# A nanobody against a CENP-V/GFA domain protein

Our target was a CENP-V/GFA domain-containing protein from Sistotremastrum: MSTPAAAEPASQTYKGHCHCGKFAYEFKHPSLDEYKAMTCNCSICSRKAYVHSKFLPVDDITFTSGSREELSKYIWKNGVVHHLFCPVDGCAVGAYVAPQNAMSINLNNVEDIDIAKVDKFMNNGKDS

And here is the nanobody we started from: EVQLVESGGGLVQAGGSLRLSCVASGITLSDYYLAWYRQPPGNERDWVATILFQQRFYADSVKGRFTVSRDNAKNTLYLQMNSLEPEDTATYYCWDFDNDIWGQGTLVTVSS

Structure prediction before any mutation:
Amino acid sequence: MSTPAAAEPASQTYKGHCHCGKFAYEFKHPSLDEYKAMTCNCSICSRKAYVHSKFLPVDDITFTSGSREELSKYIWKNGVVHHLFCPVDGCAVGAYVAPQNAMSINLNNVEDIDIAKVDKFMNNGKDS
Amino acid sequence: EVQLVESGGGLVQAGGSLRLSCVASGITLSDYYLAWYRQPPGNERDWVATILFQQRFYADSVKGRFTVSRDNAKNTLYLQMNSLEPEDTATYYCWDFDNDIWGQGTLVTVSS
Repeated sequence: MSTPAAAEPASQTYKGHCHCGKFAYEFKHPSLDEYKAMTCNCSICSRKAYVHSKFLPVDDITFTSGSREELSKYIWKNGVVHHLFCPVDGCAVGAYVAPQNAMSINLNNVEDIDIAKVDKFMNNGKDS
Repeated sequence: EVQLVESGGGLVQAGGSLRLSCVASGITLSDYYLAWYRQPPGNERDWVATILFQQRFYADSVKGRFTVSRDNAKNTLYLQMNSLEPEDTATYYCWDFDNDIWGQGTLVTVSS
């Protein structure tokens, strides 16, 4: 029996960019009014100031300026996570998870949203 | 003592099902990234399934047959394996990203 007991929030297209504009991208995502974004208190996530989108297959993110391959990366946890950022202005674009070939988008870079109103969950990545 | 302990492996005929459990003690399972890997005999350890926050990801070879889940009250990660094939024969390991620890493994043997 196929029952969408809680209907998936309608998806819409969001646009993001780094401050300098060298990198710009679009992606479909469930409405951020109904999505609980992840934040993390581990040292790298704190310094990057991430508010993570849903992790999306990389092919579902369309760069309209620059490309994912041109972003600078900091490789973490034996290559499992790559932190992607603009080499010009340092803006954290997202976190790539290599085995899943997926990445989050840092919602602080997304246009036309009120980031303060996005519901958030804090992952405890700090070891006390 | 901090550890992850897998259980539920065994011998099963092709087409059968098993449910693996991974119970954490001394730590709370990560909210972020939990994974199952497997190591077939004589081969390298391959990724099988991951819970990444509220999302679930699967290797192509197991999509539609395996389901990863968790029960936070029991501090346990599960892998439900249906329609098992001889190629699923392996030692199955769980991994907690934040704590960077592996379980000891549980052997699954699928006979033809």

In the starting model, the nanobody's CDR1 reached target Met38, Phe55, Phe121 and Asn123. CDR2 lay across target Phe55, Val97 and Gln100, while CDR3 met the stretch from target Lys77 to Val81. Numbering runs sequentially along each chain, without an antibody scheme.

Every structure and outcome here came from computation, and no affinity was measured. Each trial mutated the current lead, meaning the best design so far, and was compared with it.

## CDR2 beside target Gln100 and Phe55

The first trial was T50V, and the predicted verdict was a gain. In CDR2, Thr50 had packed against target Gln100 and hydrogen-bonded to it, whereas valine, similar in shape but without the hydroxyl, only grazed it. Binder Trp95 picked up target Asn78, while CDR1 lost some contact. Those changes offered no clear explanation, but the hydrogen bond was evidently dispensable. This became the current lead.

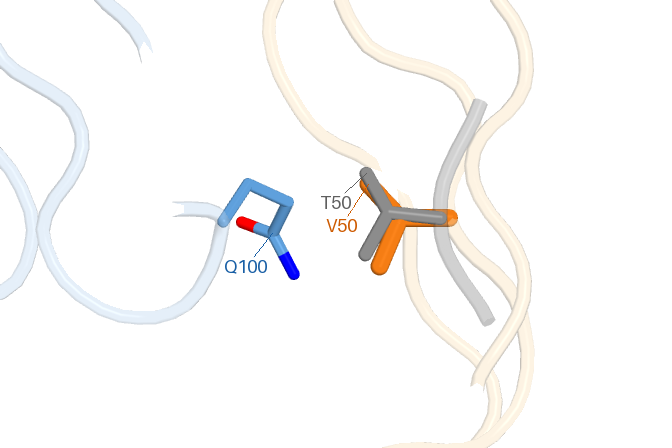
T50V beside target Gln100, with the old side chain gray, the new one orange and target residues blue. Each close-up shows one of several predicted models, with close polar atoms joined by dashes; the text follows the consensus of the predictions, so the two can differ.

When we introduced L52W, we saw looser predicted binding. Leu52 in CDR2 had rested on target Phe55 and Val97, and tryptophan extended that to Gln100 and Ala102. However, binder Tyr33 and Phe53 lost some of their hydrophobic contacts, so the big ring may have crowded its neighbors.

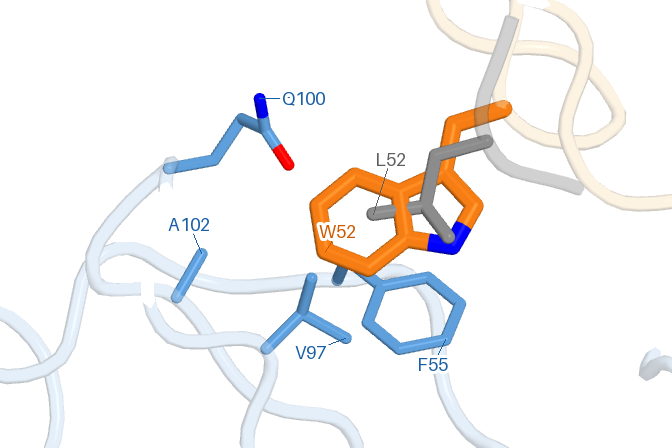
L52W with target Phe55, Val97, Gln100 and Ala102.

With L52F and D98T applied together, predicted binding went down. Phe52 kept leucine's partners, and Thr98 in CDR3 kept its backbone hydrogen bond to target Lys77. Binder Phe53 traded target Phe55 for Phe121. This trial alone couldn't tell us which mutation was responsible.

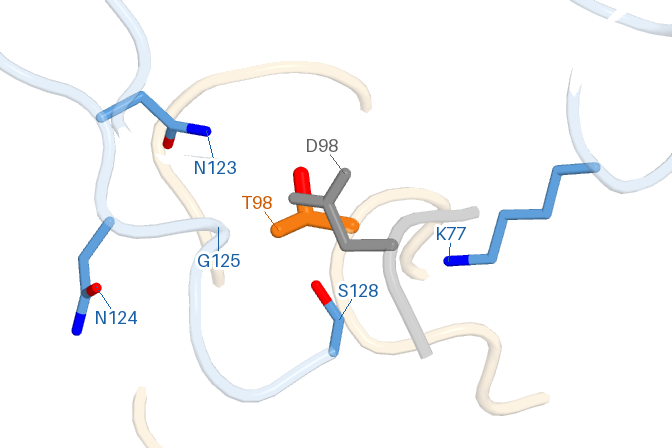
D98T with target Lys77, Asn123, Gly125 and Ser128.

## Around target Val80 and Phe55

The W95S variant was predicted to bind the target worse. Trp95 in CDR3 had covered target Asn78 and Val80, while serine made no lasting contact. Presumably it was too short to replace that broad ring.

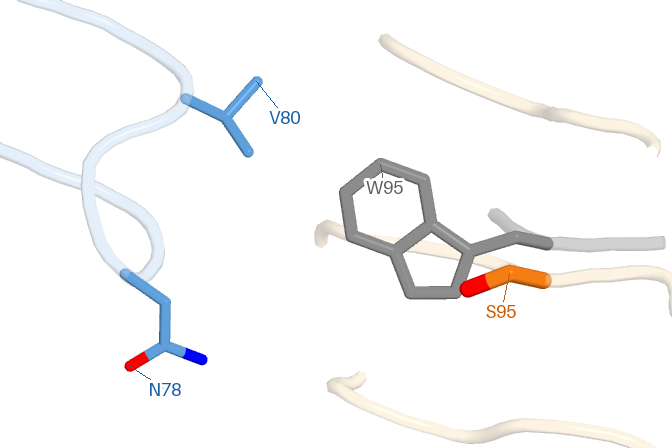
W95S with target Asn78 and Val80.

Next came F97D, and the computed verdict was neutral. Phe97 in CDR3 had packed against target Lys77, Val80 and Val81. Aspartate instead touched target Gly79 and hydrogen-bonded to the Val80 backbone, and the pose shifted. The new polar contact may have offset the lost packing, but the current lead stayed.

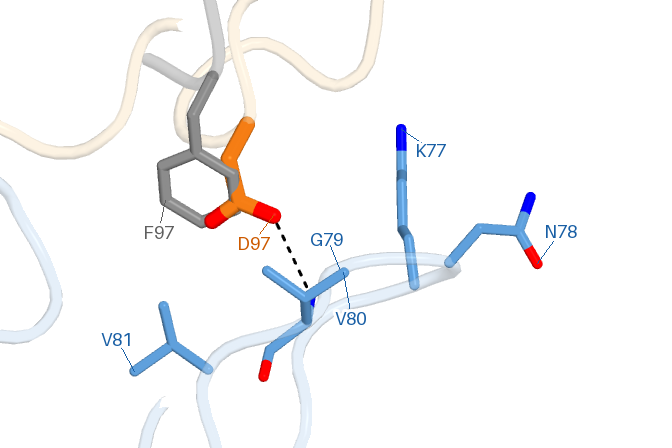
F97D beside the target stretch from Lys77 to Val81.

When we introduced Q55L, we saw far looser predicted binding. Gln55 in CDR2 had packed against target Lys54 and Phe55 and hydrogen-bonded to the latter's backbone. Leucine cannot make that side-chain bond, which suggests it was an anchor. The variant had no reliable pose, though, so we couldn't inspect its contacts.

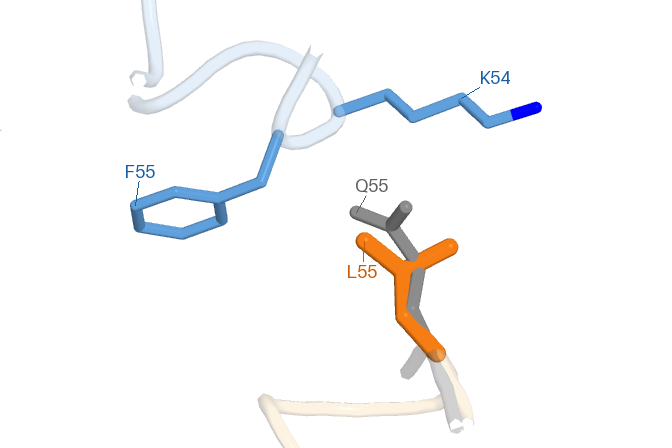
Q55L laid onto the earlier design's pose, with target Lys54 and Phe55.

With F97Y applied, predicted binding stayed flat. Tyrosine kept the ring against target Val80 and Val81 and exchanged Lys77 for Trp76, while binder Asp100 gained a hydrogen bond to target Asn78. It looked like an even trade, and we kept Phe97.

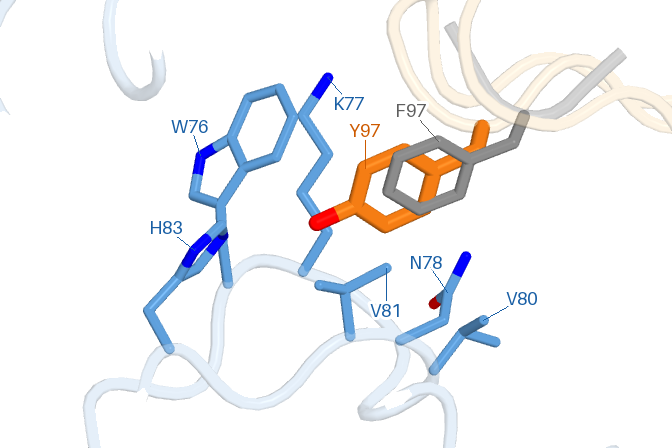
F97Y with target Trp76, Lys77, Asn78, Val80 and Val81.

The variant carrying V50I and D98V was predicted to bind about as well. The longer Ile50 packed against target Gln100, while Val98 lost the backbone hydrogen bond to target Lys77 and merely brushed it and Gly125. The effects could have been small or could have canceled. Neither mutation was kept.

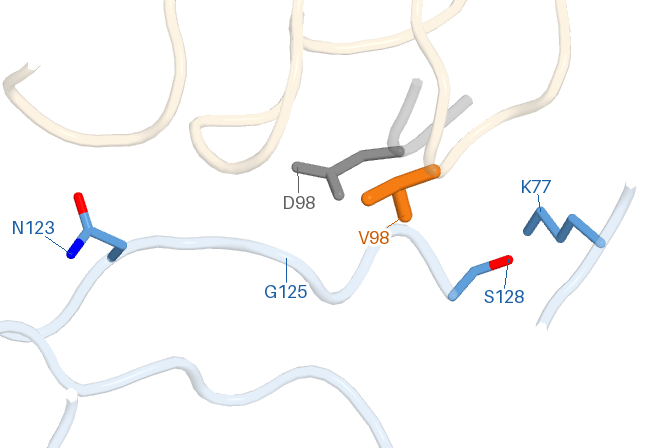
D98V with target Lys77, Asn123, Gly125 and Ser128.

## The target's hydrophobic patch and its edges

We then scored L52F alone, and the predicted verdict was a loss. Phenylalanine touched target Phe55 and Val97 just as leucine had, so the contacts didn't explain it. With tryptophan also faring worse, we could infer that this spot suited a flexible aliphatic side chain better than a ring.

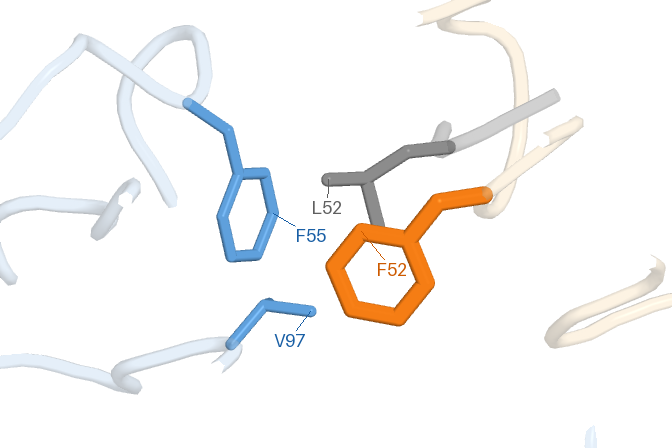
L52F with target Phe55 and Val97.

When we introduced F53I and D98N, we saw steady predicted binding. In CDR2, Ile53 kept phenylalanine's contacts with target Met38 and Phe55 and added Phe121, so a ring seemed optional there. Asn98 kept the backbone hydrogen bond to target Lys77. The current lead was unchanged.

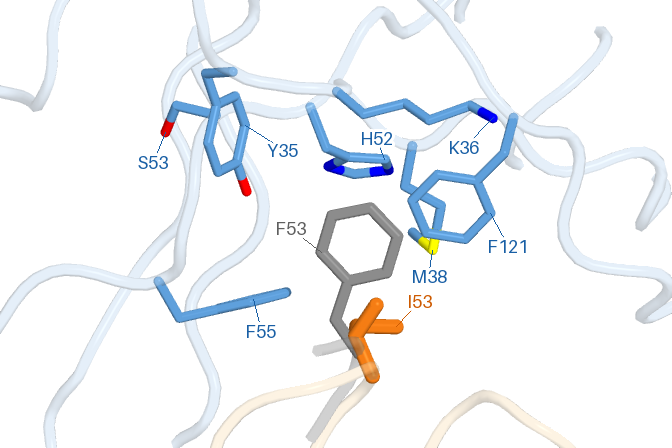
F53I with target Met38, Phe55, Phe121 and nearby residues.

With D98T applied alone, predicted binding stayed level. Threonine gave up the backbone hydrogen bond to target Lys77 and packed against Gly125. We kept Asp98, but could now see that L52F probably accounted for the loss when the two were paired.

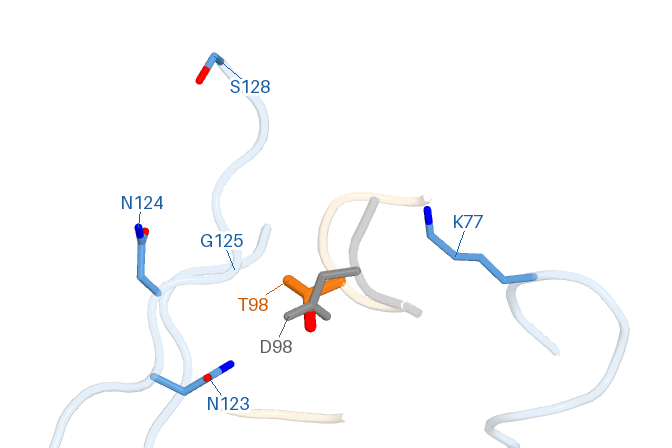
D98T with target Lys77, Asn123, Gly125 and Ser128.

The Y33S variant was predicted to bind worse. Tyr33 in CDR1 had done two jobs, packing against target Val80, Val97 and Gln100 and hydrogen-bonding to Gln100. Serine did neither, only skimming target Asn123. A hydroxyl was apparently of little use without the ring's reach and surface.

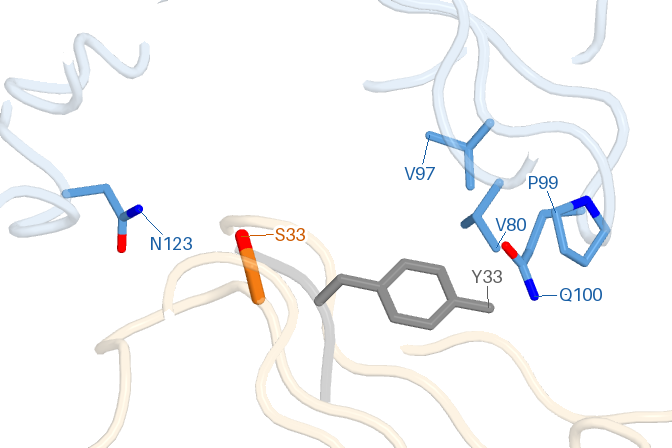
Y33S with target Val80, Val97, Pro99, Gln100 and Asn123.

## The rim, from target Ser128 to Lys36

For N99Y, the computed verdict was a gain. Asn99 in CDR3 had hardly reached target Lys77, whereas tyrosine packed against Ser128 at the end of the target chain. Binder Asp31 and Tyr32 also gained packing, so the ring may have helped seat the wider interface. This became the current lead.

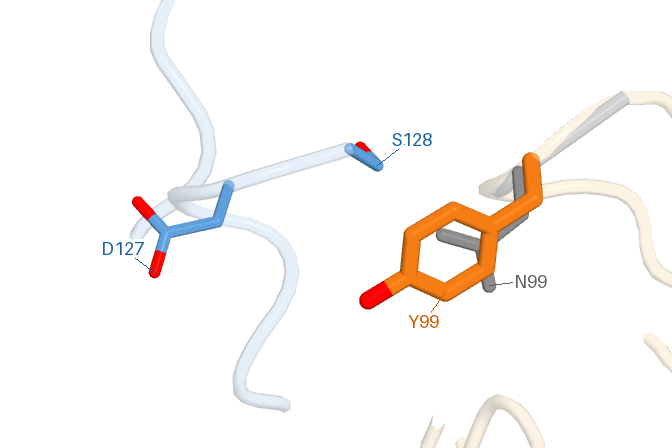
N99Y with target Asp127 and Ser128.

When we introduced F53N and Y99F, predicted binding held steady. Phe53 had been lying against target Lys36, Ala37, Met38 and Phe121. Asparagine packed against Met38 and Phe55 and hydrogen-bonded to target Tyr35 and the Ser53 backbone, perhaps compensating with polar contacts. Phe99 still met target Ser128, suggesting that the ring mattered more than the hydroxyl. Neither was kept.

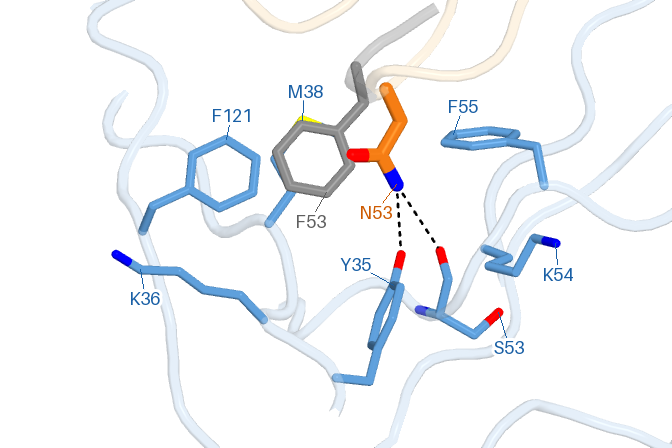
F53N with target Tyr35, Lys36, Met38, Ser53, Phe55 and Phe121.

With D100L applied, predicted binding fell. Asp100 in CDR3 had touched target Asn78, and leucine touched Lys77 too, but binder Asp31 and Tyr32 lost packing. A greasy side chain may have been a poor match for these polar partners, particularly the positively charged lysine.

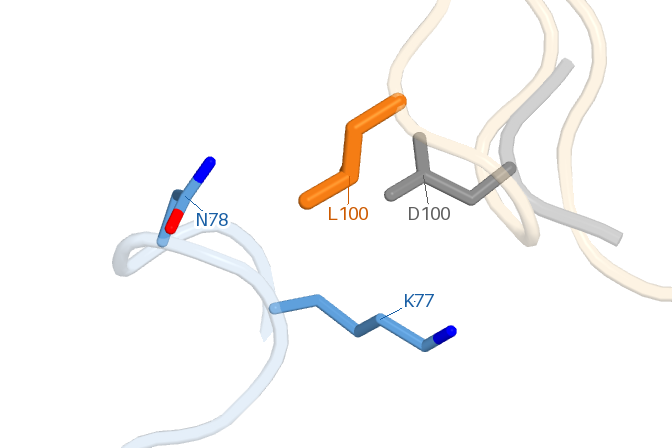
D100L with target Lys77 and Asn78.

The variant with D31H and F53W was predicted to bind better. In CDR1, His31 retained aspartate's packing on target Phe121 and Asn123 and its backbone hydrogen bond to Asn123. Trp53 packed against target Lys36, Met38 and Phe121 and added a hydrogen bond to the Lys36 backbone, something phenylalanine's ring cannot do. Neither mutation was tested alone, so we couldn't divide the credit. Both entered the current lead.

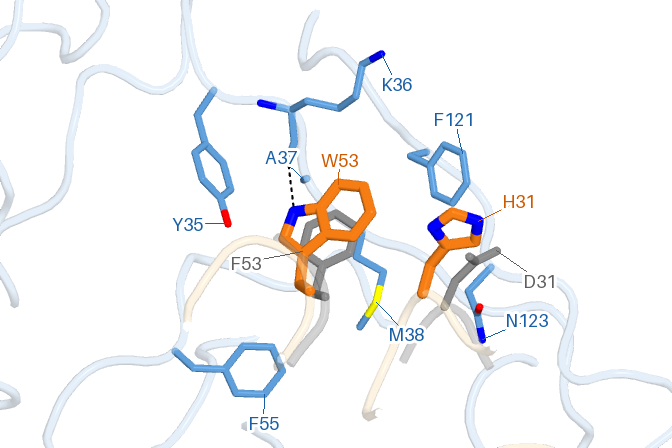
D31H and F53W with target Lys36, Met38, Phe121, Asn123 and nearby residues.

## CDR1 and CDR3 around target Val81 and Asn123

We scored Y32F, and the predicted verdict was neutral. The CDR1 ring stayed on target Met38 and Phe55 and swapped Cys40 for Val81. Its hydroxyl seemed to add little on this hydrophobic surface, and Tyr32 stayed.

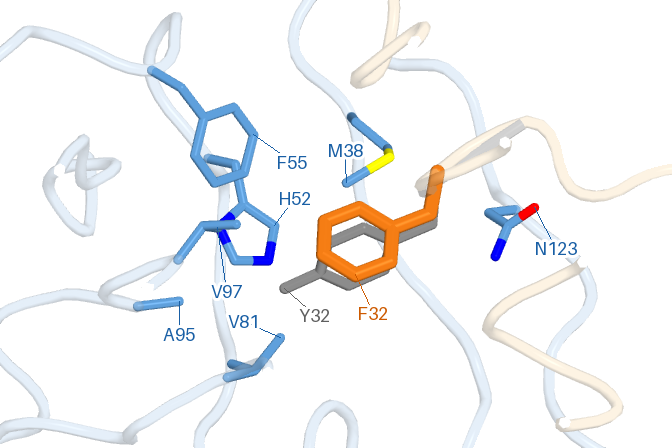
Y32F with target Met38, Phe55, Val81 and nearby residues.

When we introduced F97Y into this lead, we saw tighter predicted binding. Tyr97 kept phenylalanine's packing on target Val80 and Val81 and its backbone hydrogen bond to Lys77. It traded packing on Lys77 for Asn78 and added a backbone hydrogen bond there, while binder Trp95 and Asp100 regained that same asparagine. The mutation had been neutral earlier, so its value apparently depended on the intervening changes. This became the current lead.

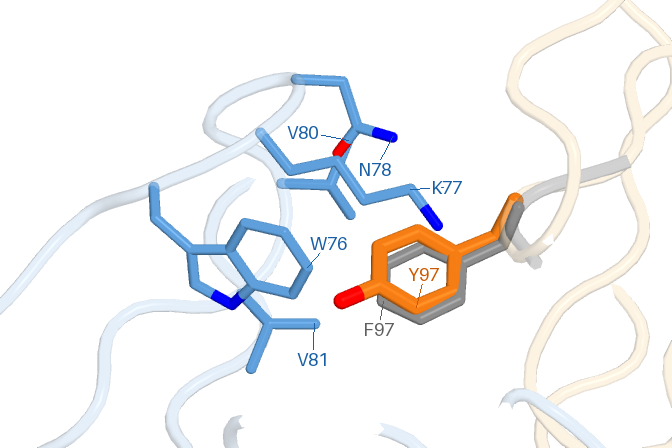
F97Y with target Trp76, Lys77, Asn78, Val80 and Val81.

With D98A applied, predicted binding dropped. By now Asp98 was hydrogen-bonding to target Asn123 through its side chain, and to Lys77 and Ser128 through its backbone. Alanine kept only the Lys77 bond. The earlier tolerated replacements came when Asp98 lacked those extra bonds, which may explain the difference.

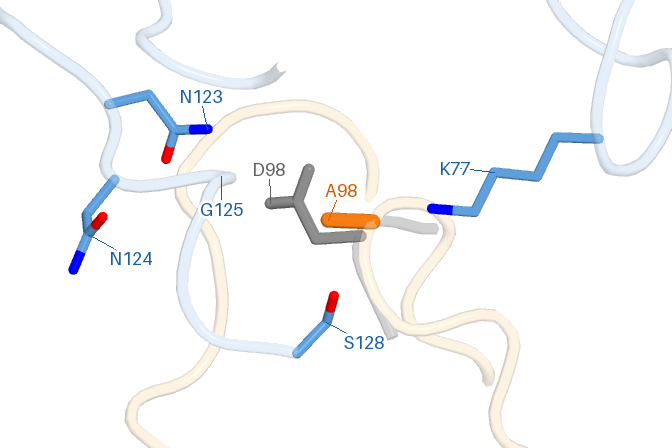
D98A with target Lys77, Asn123, Gly125 and Ser128.

## What this target wants

The best design carried D31H, T50V, F53W, F97Y and N99Y, and was predicted to bind far better than the start, with a confidently modelled interface: EVQLVESGGGLVQAGGSLRLSCVASGITLSHYYLAWYRQPPGNERDWVAVILWQQRFYADSVKGRFTVSRDNAKNTLYLQMNSLEPEDTATYYCWDYDYDIWGQGTLVTVSS

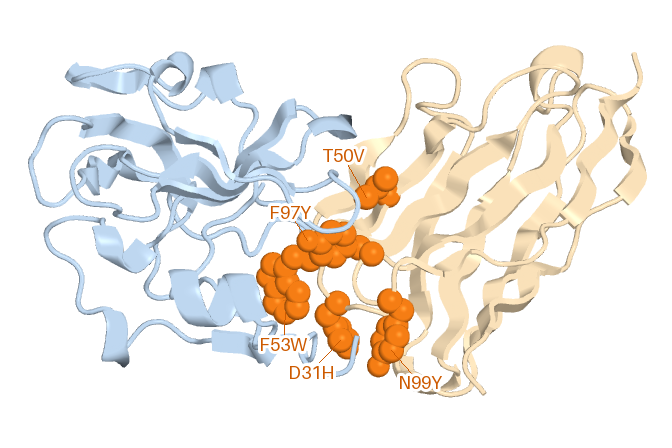
The final complex, with the target pale blue, the binder pale orange and the changed side chains as orange spheres.

So, what should we take away? The predictions favored aromatic cover for the target's hydrophobic surface: binder Tyr33 and Trp95 against target Val80, and tyrosine or phenylalanine at binder position 32 against target Met38 and Phe55. They favored leucine at binder position 52, against target Phe55 and Val97, and a modest aliphatic side chain at 50, beside target Gln100.

Around that core, they favored binder Gln55 bonding to the target Phe55 backbone, Asp98 reaching target Asn123, and Asp100 beside target Asn78. A ring at binder position 99 suited the target's chain end. Binder His31 and Trp53 were favored as a pair near target Phe121, and Tyr97 only in the later background.

What the predictions argued against was a ring at binder position 52, serine at 33 or 95, alanine at 98 once its hydrogen bonds had formed, and leucine at 100 or, above all, at 55.